The target was SufU, a zinc-dependent sulfurtransferase from the Terrabacteria group of bacteria.

Target sequence: MPTLTNQMMREIIVDHYTYPRNKREPNGSNYEKIHMHSDNCIDDIDVYVLKEDGIIKDACFTGIGCTISTASTDILCELVKGKKIKEADEILANYDAMIHEAPFDENVLDEAVVFMNTSKQAARIRCAMLGCTAIGELIKK

Starting 70-residue minibinder: QSVTERIFAKFMRRQIRKLERETGNSNVIAAFADNPDALINYVLNKGGVTDPKQRKAMFKLYLKALKAQQ

Folding the sequences together gives this model.
Amino acid sequence: MPTLTNQMMREIIVDHYTYPRNKREPNGSNYEKIHMHSDNCIDDIDVYVLKEDGIIKDACFTGIGCTISTASTDILCELVKGKKIKEADEILANYDAMIHEAPFDENVLDEAVVFMNTSKQAARIRCAMLGCTAIGELIKK
Amino acid sequence: QSVTERIFAKFMRRQIRKLERETGNSNVIAAFADNPDALINYVLNKGGVTDPKQRKAMFKLYLKALKAQQ
């Protein structure tokens, strides 16, 4: 069974940091917004979610973050777009489980699995959870 | 198609595009048509795949990912 190396996973993380797909201003006025920061002082992002009829129509973010916080927020925005709230909750719950070394479903997480080894460094857990926490709060509203 | 296959395919495309930029050759796959194993080994080396069993498994994954781009 082939397994991804840390080197392969890091390349994907760097891709989403360098070329984020969802780091942009919200397109319209009906977005829910939350401001997030982390203890490392560099993370200072705003996350936006547009919900309509129980479906996440759009998710994006702006601001400054480290490699992990930027890439994970970008990937999670991409994953929850087009999902029903319940489906997005499942994605976020599996991501939370993965970051905290609990069992998770890799098929639900798709590209987000590249963060599976971030839990090895406690300081990186906070960065990895920034976007997940933000989106989780926004879809509750 | 497994999550591993999708992520490896994305990794492979990134490495090939990087090589195209570095060499100025817009079609690196065609440039290696006479020695495709060299390109495969280049990609696996960039991925840090050193274990022979893993290299063999990833070789198959590379070929599958290449066909999926057709």

The site comprised the target's N-terminal loop (M1 to T5), the helix after it (Q7 to H16), nearby loop residues Y19 and R21, and a stretch from E106 to V114. It combined nonpolar side chains, including P2, L4, M8 and I12, with the acids E11, D15, D110 and E111. The binder engaged it through helices 1, 3 and 4.

All structures and effects on binding were computed, and none was measured. Each variant was compared with the parent, the best design up to that point. Mutations always refer to the binder.

## Variant 1: A57R

A57, in binder helix 4, rested against target P2. Its replacement by arginine was computed to be strongly unfavorable. R57 made no persistent target contact, and binder Q54 lost its hydrogen bond to the backbone of target M1. A long, charged side chain probably suited the proline ring less well than a compact methyl group.

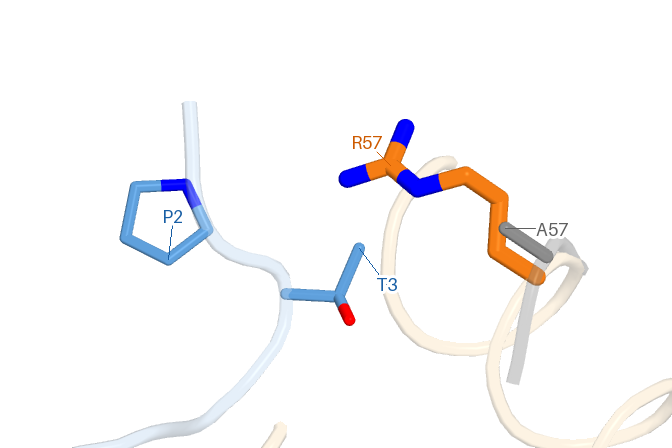
A57R beside target P2 and T3, with the old side chain in gray, the new one in orange and target residues in blue. Throughout, dashed lines are the polar contacts of just the one model drawn; the description keeps to bonds found in a majority of the models.

## Variant 2: K46Y

K46, in binder helix 3, hydrogen-bonded through its backbone to target Q7. With tyrosine there, the modelled interface deteriorated sharply. Y46 lay against target E11 and hydrogen-bonded to it, but the Q7 bond disappeared, as did the salt bridge from binder K18 to target E11. The ring may have disrupted more than it contributed.

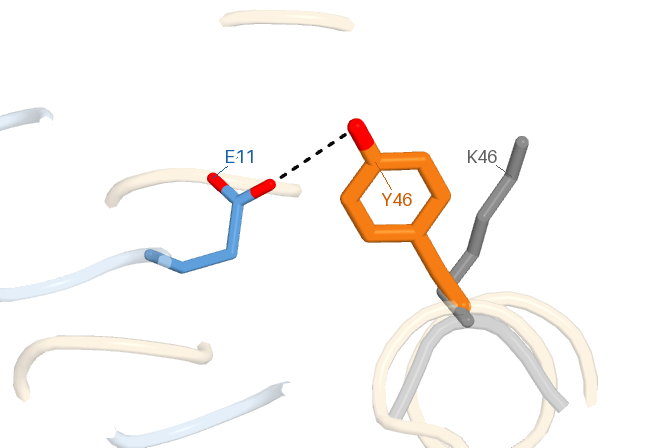
K46Y with target E11.

## Variant 3: K10V

K10, in binder helix 1, formed salt bridges with target D15 and E111, hydrogen-bonded to H16 and touched I12, while lying near the like charge of target R21. The valine variant underperformed in silico. Only the I12 contact survived, suggesting that pairing with the acids was worth more than relief from repulsion.

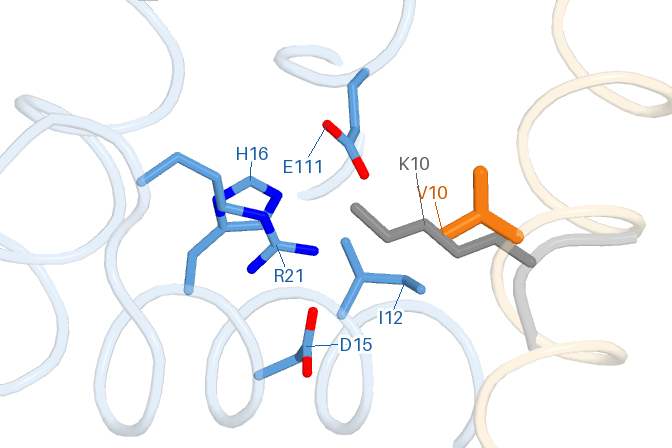
K10V with target I12, D15, H16, R21 and E111.

## Variant 4: Q15K

Q15, in binder helix 1, only grazed target E11. The predicted effect of lysine was strongly negative. K15 formed a salt bridge with that glutamate, and binder I7 and F8 gained contacts, but binder K10 lost its hold on target I12 and H16. The new ion pair may have shifted the helix, although the contacts did not clearly explain so large a decline.

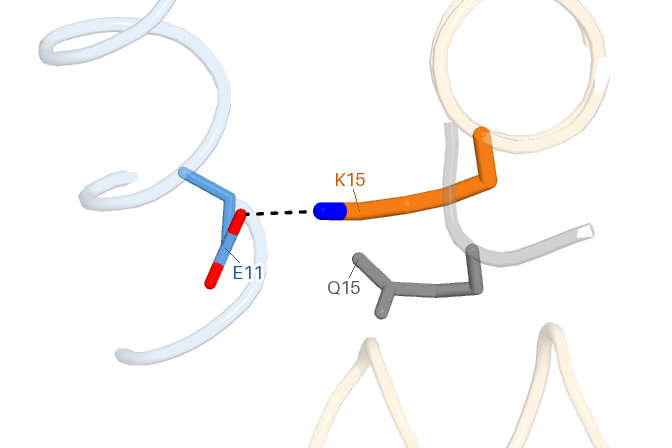
Q15K with target E11.

## Variant 5: A57Q

Glutamine replaced the binder alanine that lay against target P2. This variant was a poorer predicted binder. Q57 kept the proline contact, but the bond from binder Q54 to the target M1 backbone was again lost. Together with the larger penalty for arginine, this suggested that long, polar side chains fitted poorly here.

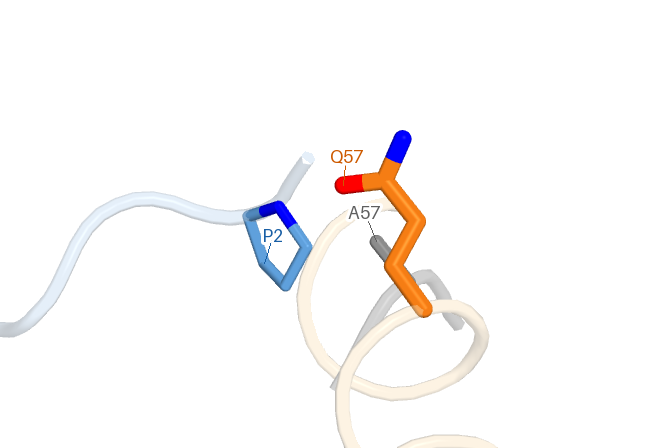
A57Q with target P2.

## Variant 6: I7F

I7, in binder helix 1, nestled against target L4, E111 and V114. Phenylalanine was computed to be highly unfavorable. F7 kept target L4 and V114 and reached M8 and I12, but left E111. Binder V3 separated from target D110 and V113, and binder T4 from target L4, so the bulky ring probably pushed the start of the helix out of place.

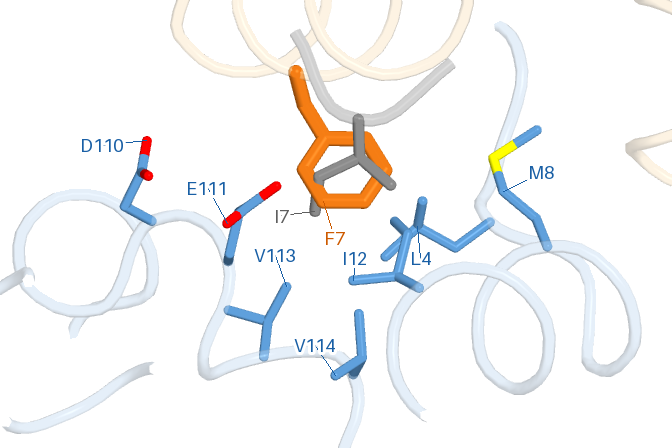
I7F with target L4, M8, I12, E111 and V114.

## Variant 7: F11N

F11, in binder helix 1, covered target M8 and E11. The asparagine variant underperformed severely in silico. Its placement on the target was too uncertain for contacts to be assigned. A small amide presumably could not replace the ring's broad nonpolar surface against the methionine.

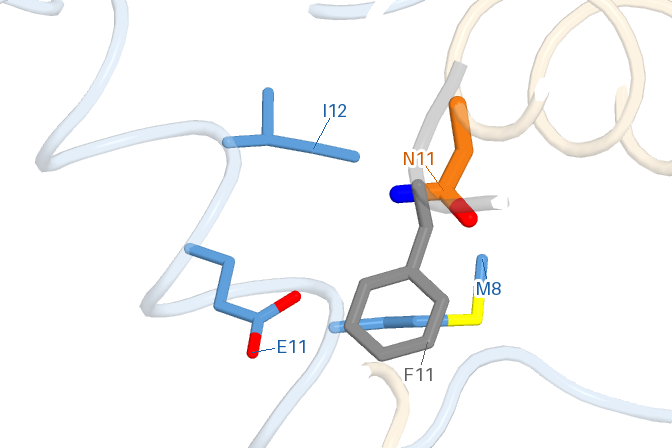
F11N with target M8, E11 and I12.

## Variant 8: R14Y

R14, in binder helix 1, formed salt bridges with target E11 and D15. On mutation to tyrosine, the modelled interface improved. Y14 lay against target I12, D15, R21 and E111 and hydrogen-bonded to R21 and E111. Binder F11 also reached target I12, and binder R21 met target Y19, although binder V3, I7 and K10 lost some contacts and binder R17 neared the like charge of target R21. A ring with a polar tip appeared to suit this mixed surface better than a positive charge. This variant became the parent.

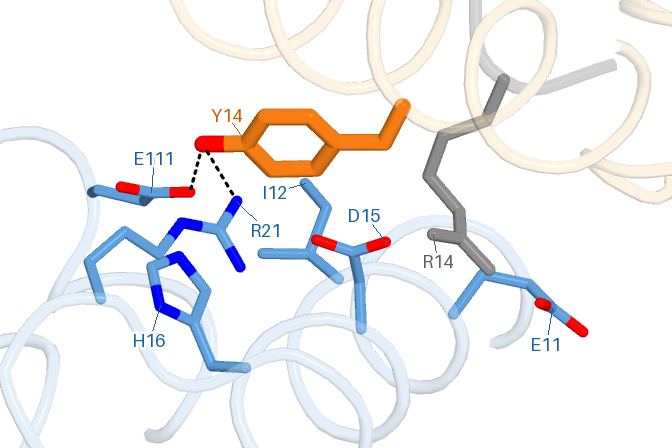
R14Y with target E11, I12, D15, R21 and E111.

## Variant 9: T4I, K46Y, M58Y and L61M

In the parent, T4 touched target L4, and K46 made its backbone bond to target Q7. In binder helix 4, M58 contacted target P2, T3 and M8, and L61 contacted P2. The combined predicted effect was strongly negative. I4 added target M1 and P2, Y58 hydrogen-bonded to the target T3 backbone, and M61 stayed on P2. Y46 again exchanged target Q7 for E11, and binder Y14 no longer rested against target E111. K46Y, already costly alone, was a plausible cause, but the other mutations could not be judged separately.

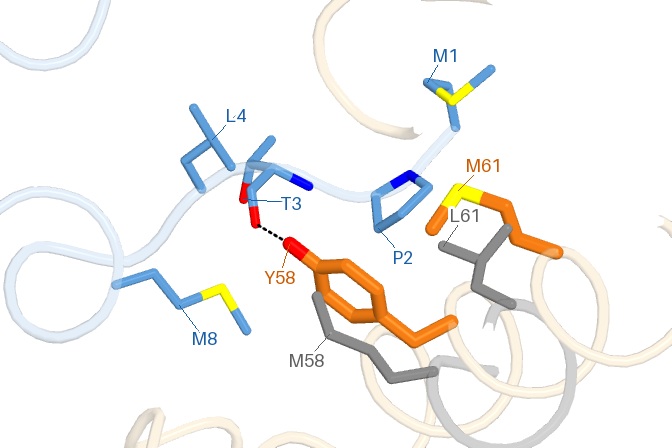
M58Y and L61M with target M1, P2, T3, L4 and M8.

## Variant 10: V3I, I7P, K18Q and Q54A

Binder V3 contacted target E106, N107 and V113, and I7 contacted target L4 and E111. Binder K18 brushed target E11, while Q54 hydrogen-bonded to the backbone of target M1 and T3. The variant was a much poorer predicted binder. I3 retained only target N107, P7 touched target L4 and D110, and Q18 and A54 made no lasting contact. Proline may have distorted helix 1, and alanine could not supply the glutamine's hydrogen bonds, but neither effect was isolated.

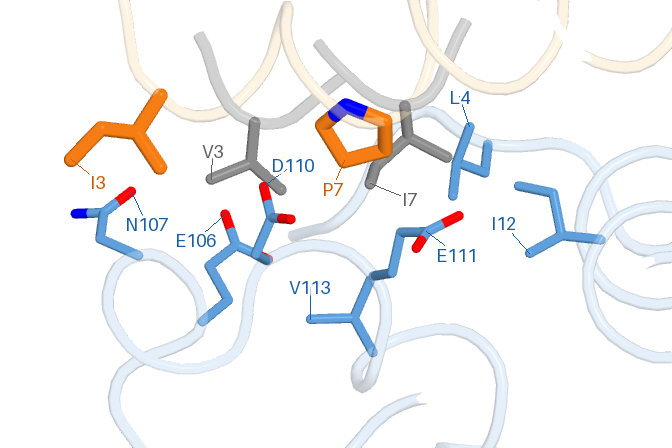
I7P and V3I with target L4, E106, N107, D110, E111 and V113.

## Variant 11: G47L

G47, in binder helix 3, hydrogen-bonded through its backbone to target T5. Leucine caused the modelled interface to deteriorate greatly. L47 only skimmed target Q7 and E11. The T5 bond was lost, along with those from binder K46 to target Q7 and binder Q54 to target M1. Glycine probably allowed a close backbone approach that leucine obstructed.

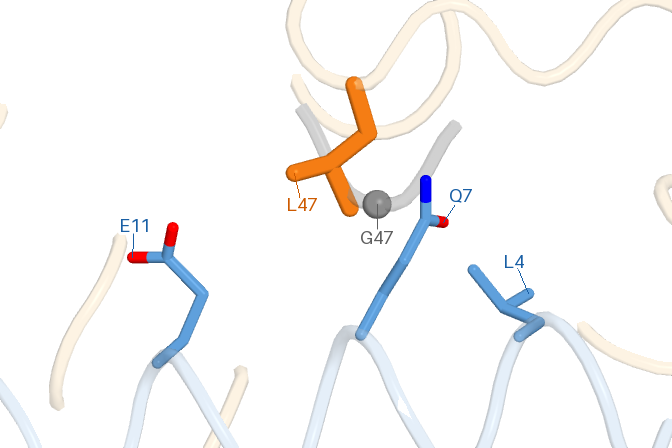
G47L with target L4, Q7 and E11, the old binder overlaid on the new pose.

## Variant 12: F11Y

Binder F11 now lay against target M8, E11 and I12. Adding a hydroxyl to its ring was computed to be very unfavorable. Y11 touched the same residues, so the contacts did not explain the result. Burial of a polar group was one possibility, consistent with the asparagine variant.

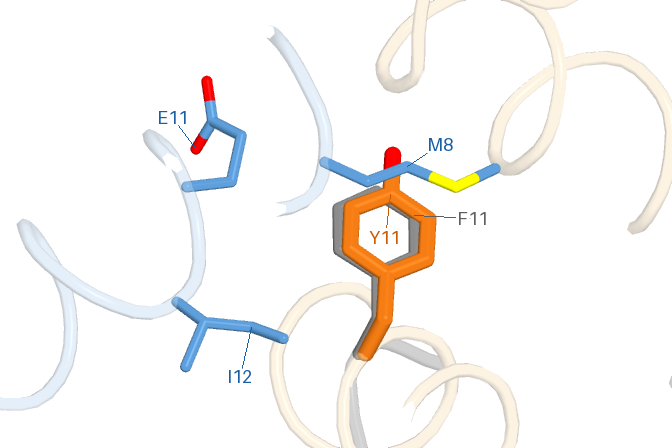
F11Y with target M8, E11 and I12.

## Variant 13: K46A

Alanine replaced the binder lysine whose backbone bonded to target Q7. Predicted binding was essentially unchanged, and the parent was retained. A46 preserved the hydrogen bond. Since tyrosine had lost it, backbone placement appeared to matter more here than the lysine's charge.

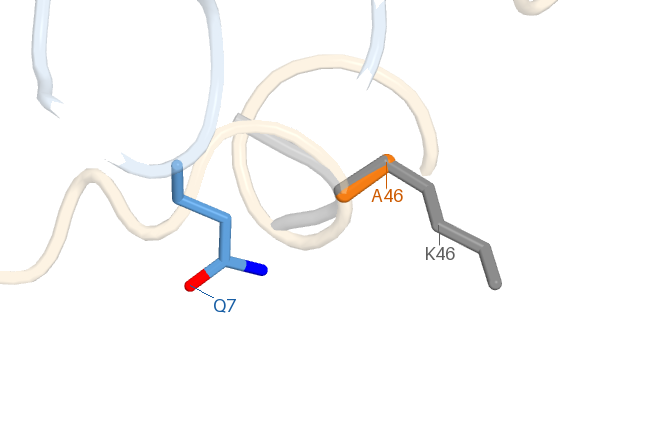
K46A with target Q7.

## Variant 14: M58F

Binder M58 sat against target P2, T3 and M8. The phenylalanine variant outperformed the parent in silico and replaced it. F58 kept the same partners, while binder T4, E5 and L61 gained contact with target M1 and binder Q54 lost its bond to that residue. A rigid, nonpolar ring may have supported the target's N-terminal loop better than flexible methionine. Tyrosine, tried only in combination, offered no clean comparison.

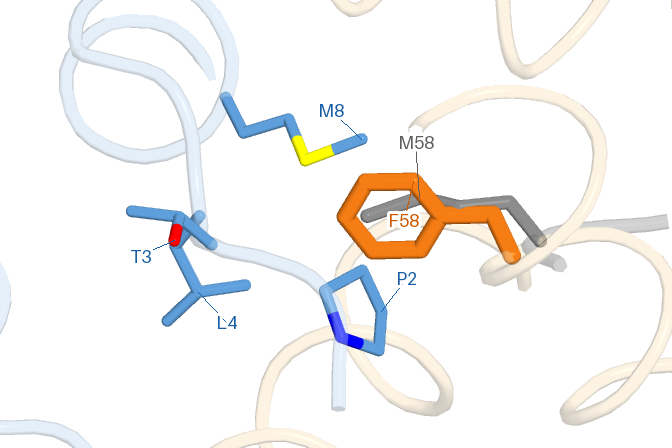
M58F with target P2, T3, L4 and M8.

## Variant 15: V3L, T4V, F8A and Q15M

All of these positions lay in binder helix 1. V3 touched target E106, N107 and V113; T4 touched target M1, P2 and L4; F8 touched target M8; and Q15 grazed target E11. The predicted effect was positive, and the variant became the parent. L3 exchanged target N107 for D110, V4 kept target P2 and L4, and A8 and M15 made only glancing contacts. Binder K10 gained a salt bridge with target D110, while binder L61 left target M1 and P2. The start of the helix may have seated better, but no single mutation could be credited.

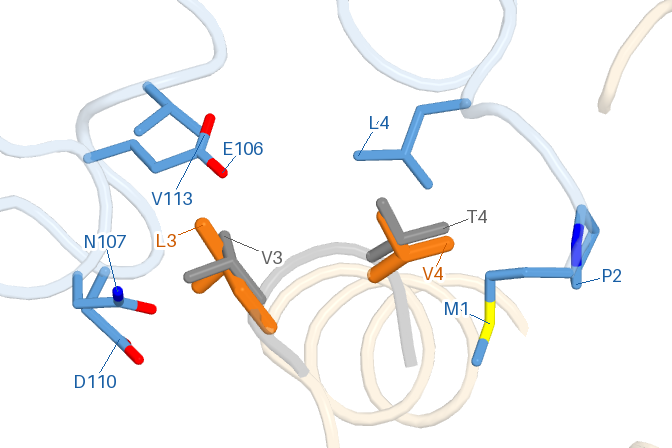
V3L and T4V with target M1, P2, L4, E106, N107, D110 and V113.

## Variant 16: R21K, G48E, Q54N and A57V

Binder R21 contacted target Y19, and loop residue G48 brushed target T5 and Q7. Binder Q54 and A57 touched target P2, with Q54 also bonded to the target T3 backbone. This combination was a poorer predicted binder. K21, N54 and V57 kept those interactions, and E48 lay against target Q7. However, binder K46 lost its bond to Q7, and binder F58 left target P2 and T3. Added bulk at 48 or 57 may have displaced these neighbors, though the individual effects were unresolved.

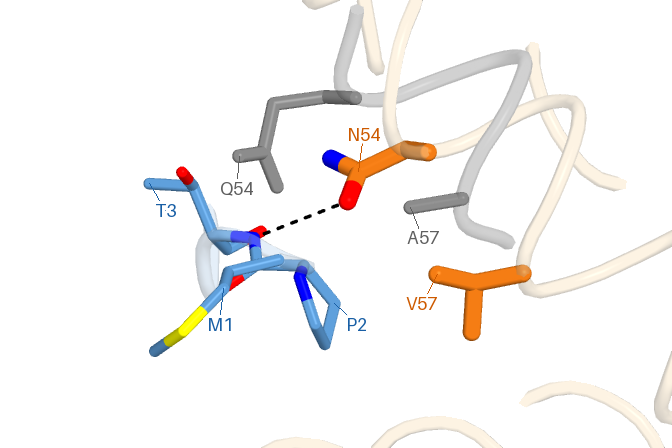
Q54N and A57V with target M1, P2 and T3, the old binder overlaid on the new pose.

## Final design

Variant 15 was the best overall, carrying V3L, T4V, F8A, R14Y, Q15M and M58F. It was a far better predicted binder than the starting design, and its interface was modelled with confidence.

Final sequence: QSLVERIAAKFMRYMIRKLERETGNSNVIAAFADNPDALINYVLNKGGVTDPKQRKAFFKLYLKALKAQQ

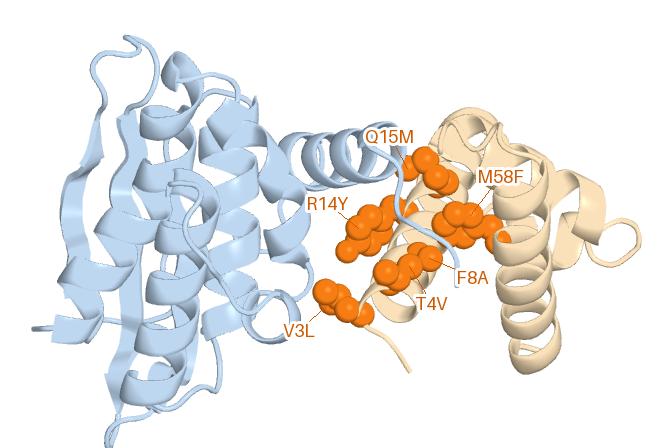
The final complex, with the target in pale blue, the binder in pale orange and side chains that differ from the start as orange spheres.

## What the predictions favored

Along binder helix 1, the predictions favored isoleucine at 7 against target L4, phenylalanine at 11 over target M8 and I12, and tyrosine at 14 bonded to target R21 and E111. Lysine at 10 paired with target D110 and E111, and R6, never varied, also paired with D110. Leucine at 3, valine at 4, alanine at 8 and methionine at 15 were supported only as a group.

Against the target's N-terminal region, the preferred binder residues were phenylalanine at 58, alanine at 57 and glycine at 47, with Q54 bonding to the target T3 backbone. Position 46 accepted lysine or alanine, both of which kept its backbone bond to target Q7.

The predictions argued against bulk at binder positions 7, 46 and 47, long polar side chains at 57, polar groups at 11, loss of the lysine at 10 and addition of one at 15. Despite the site's acidity, they favored close nonpolar fit and intact backbone hydrogen bonds over an added positive charge.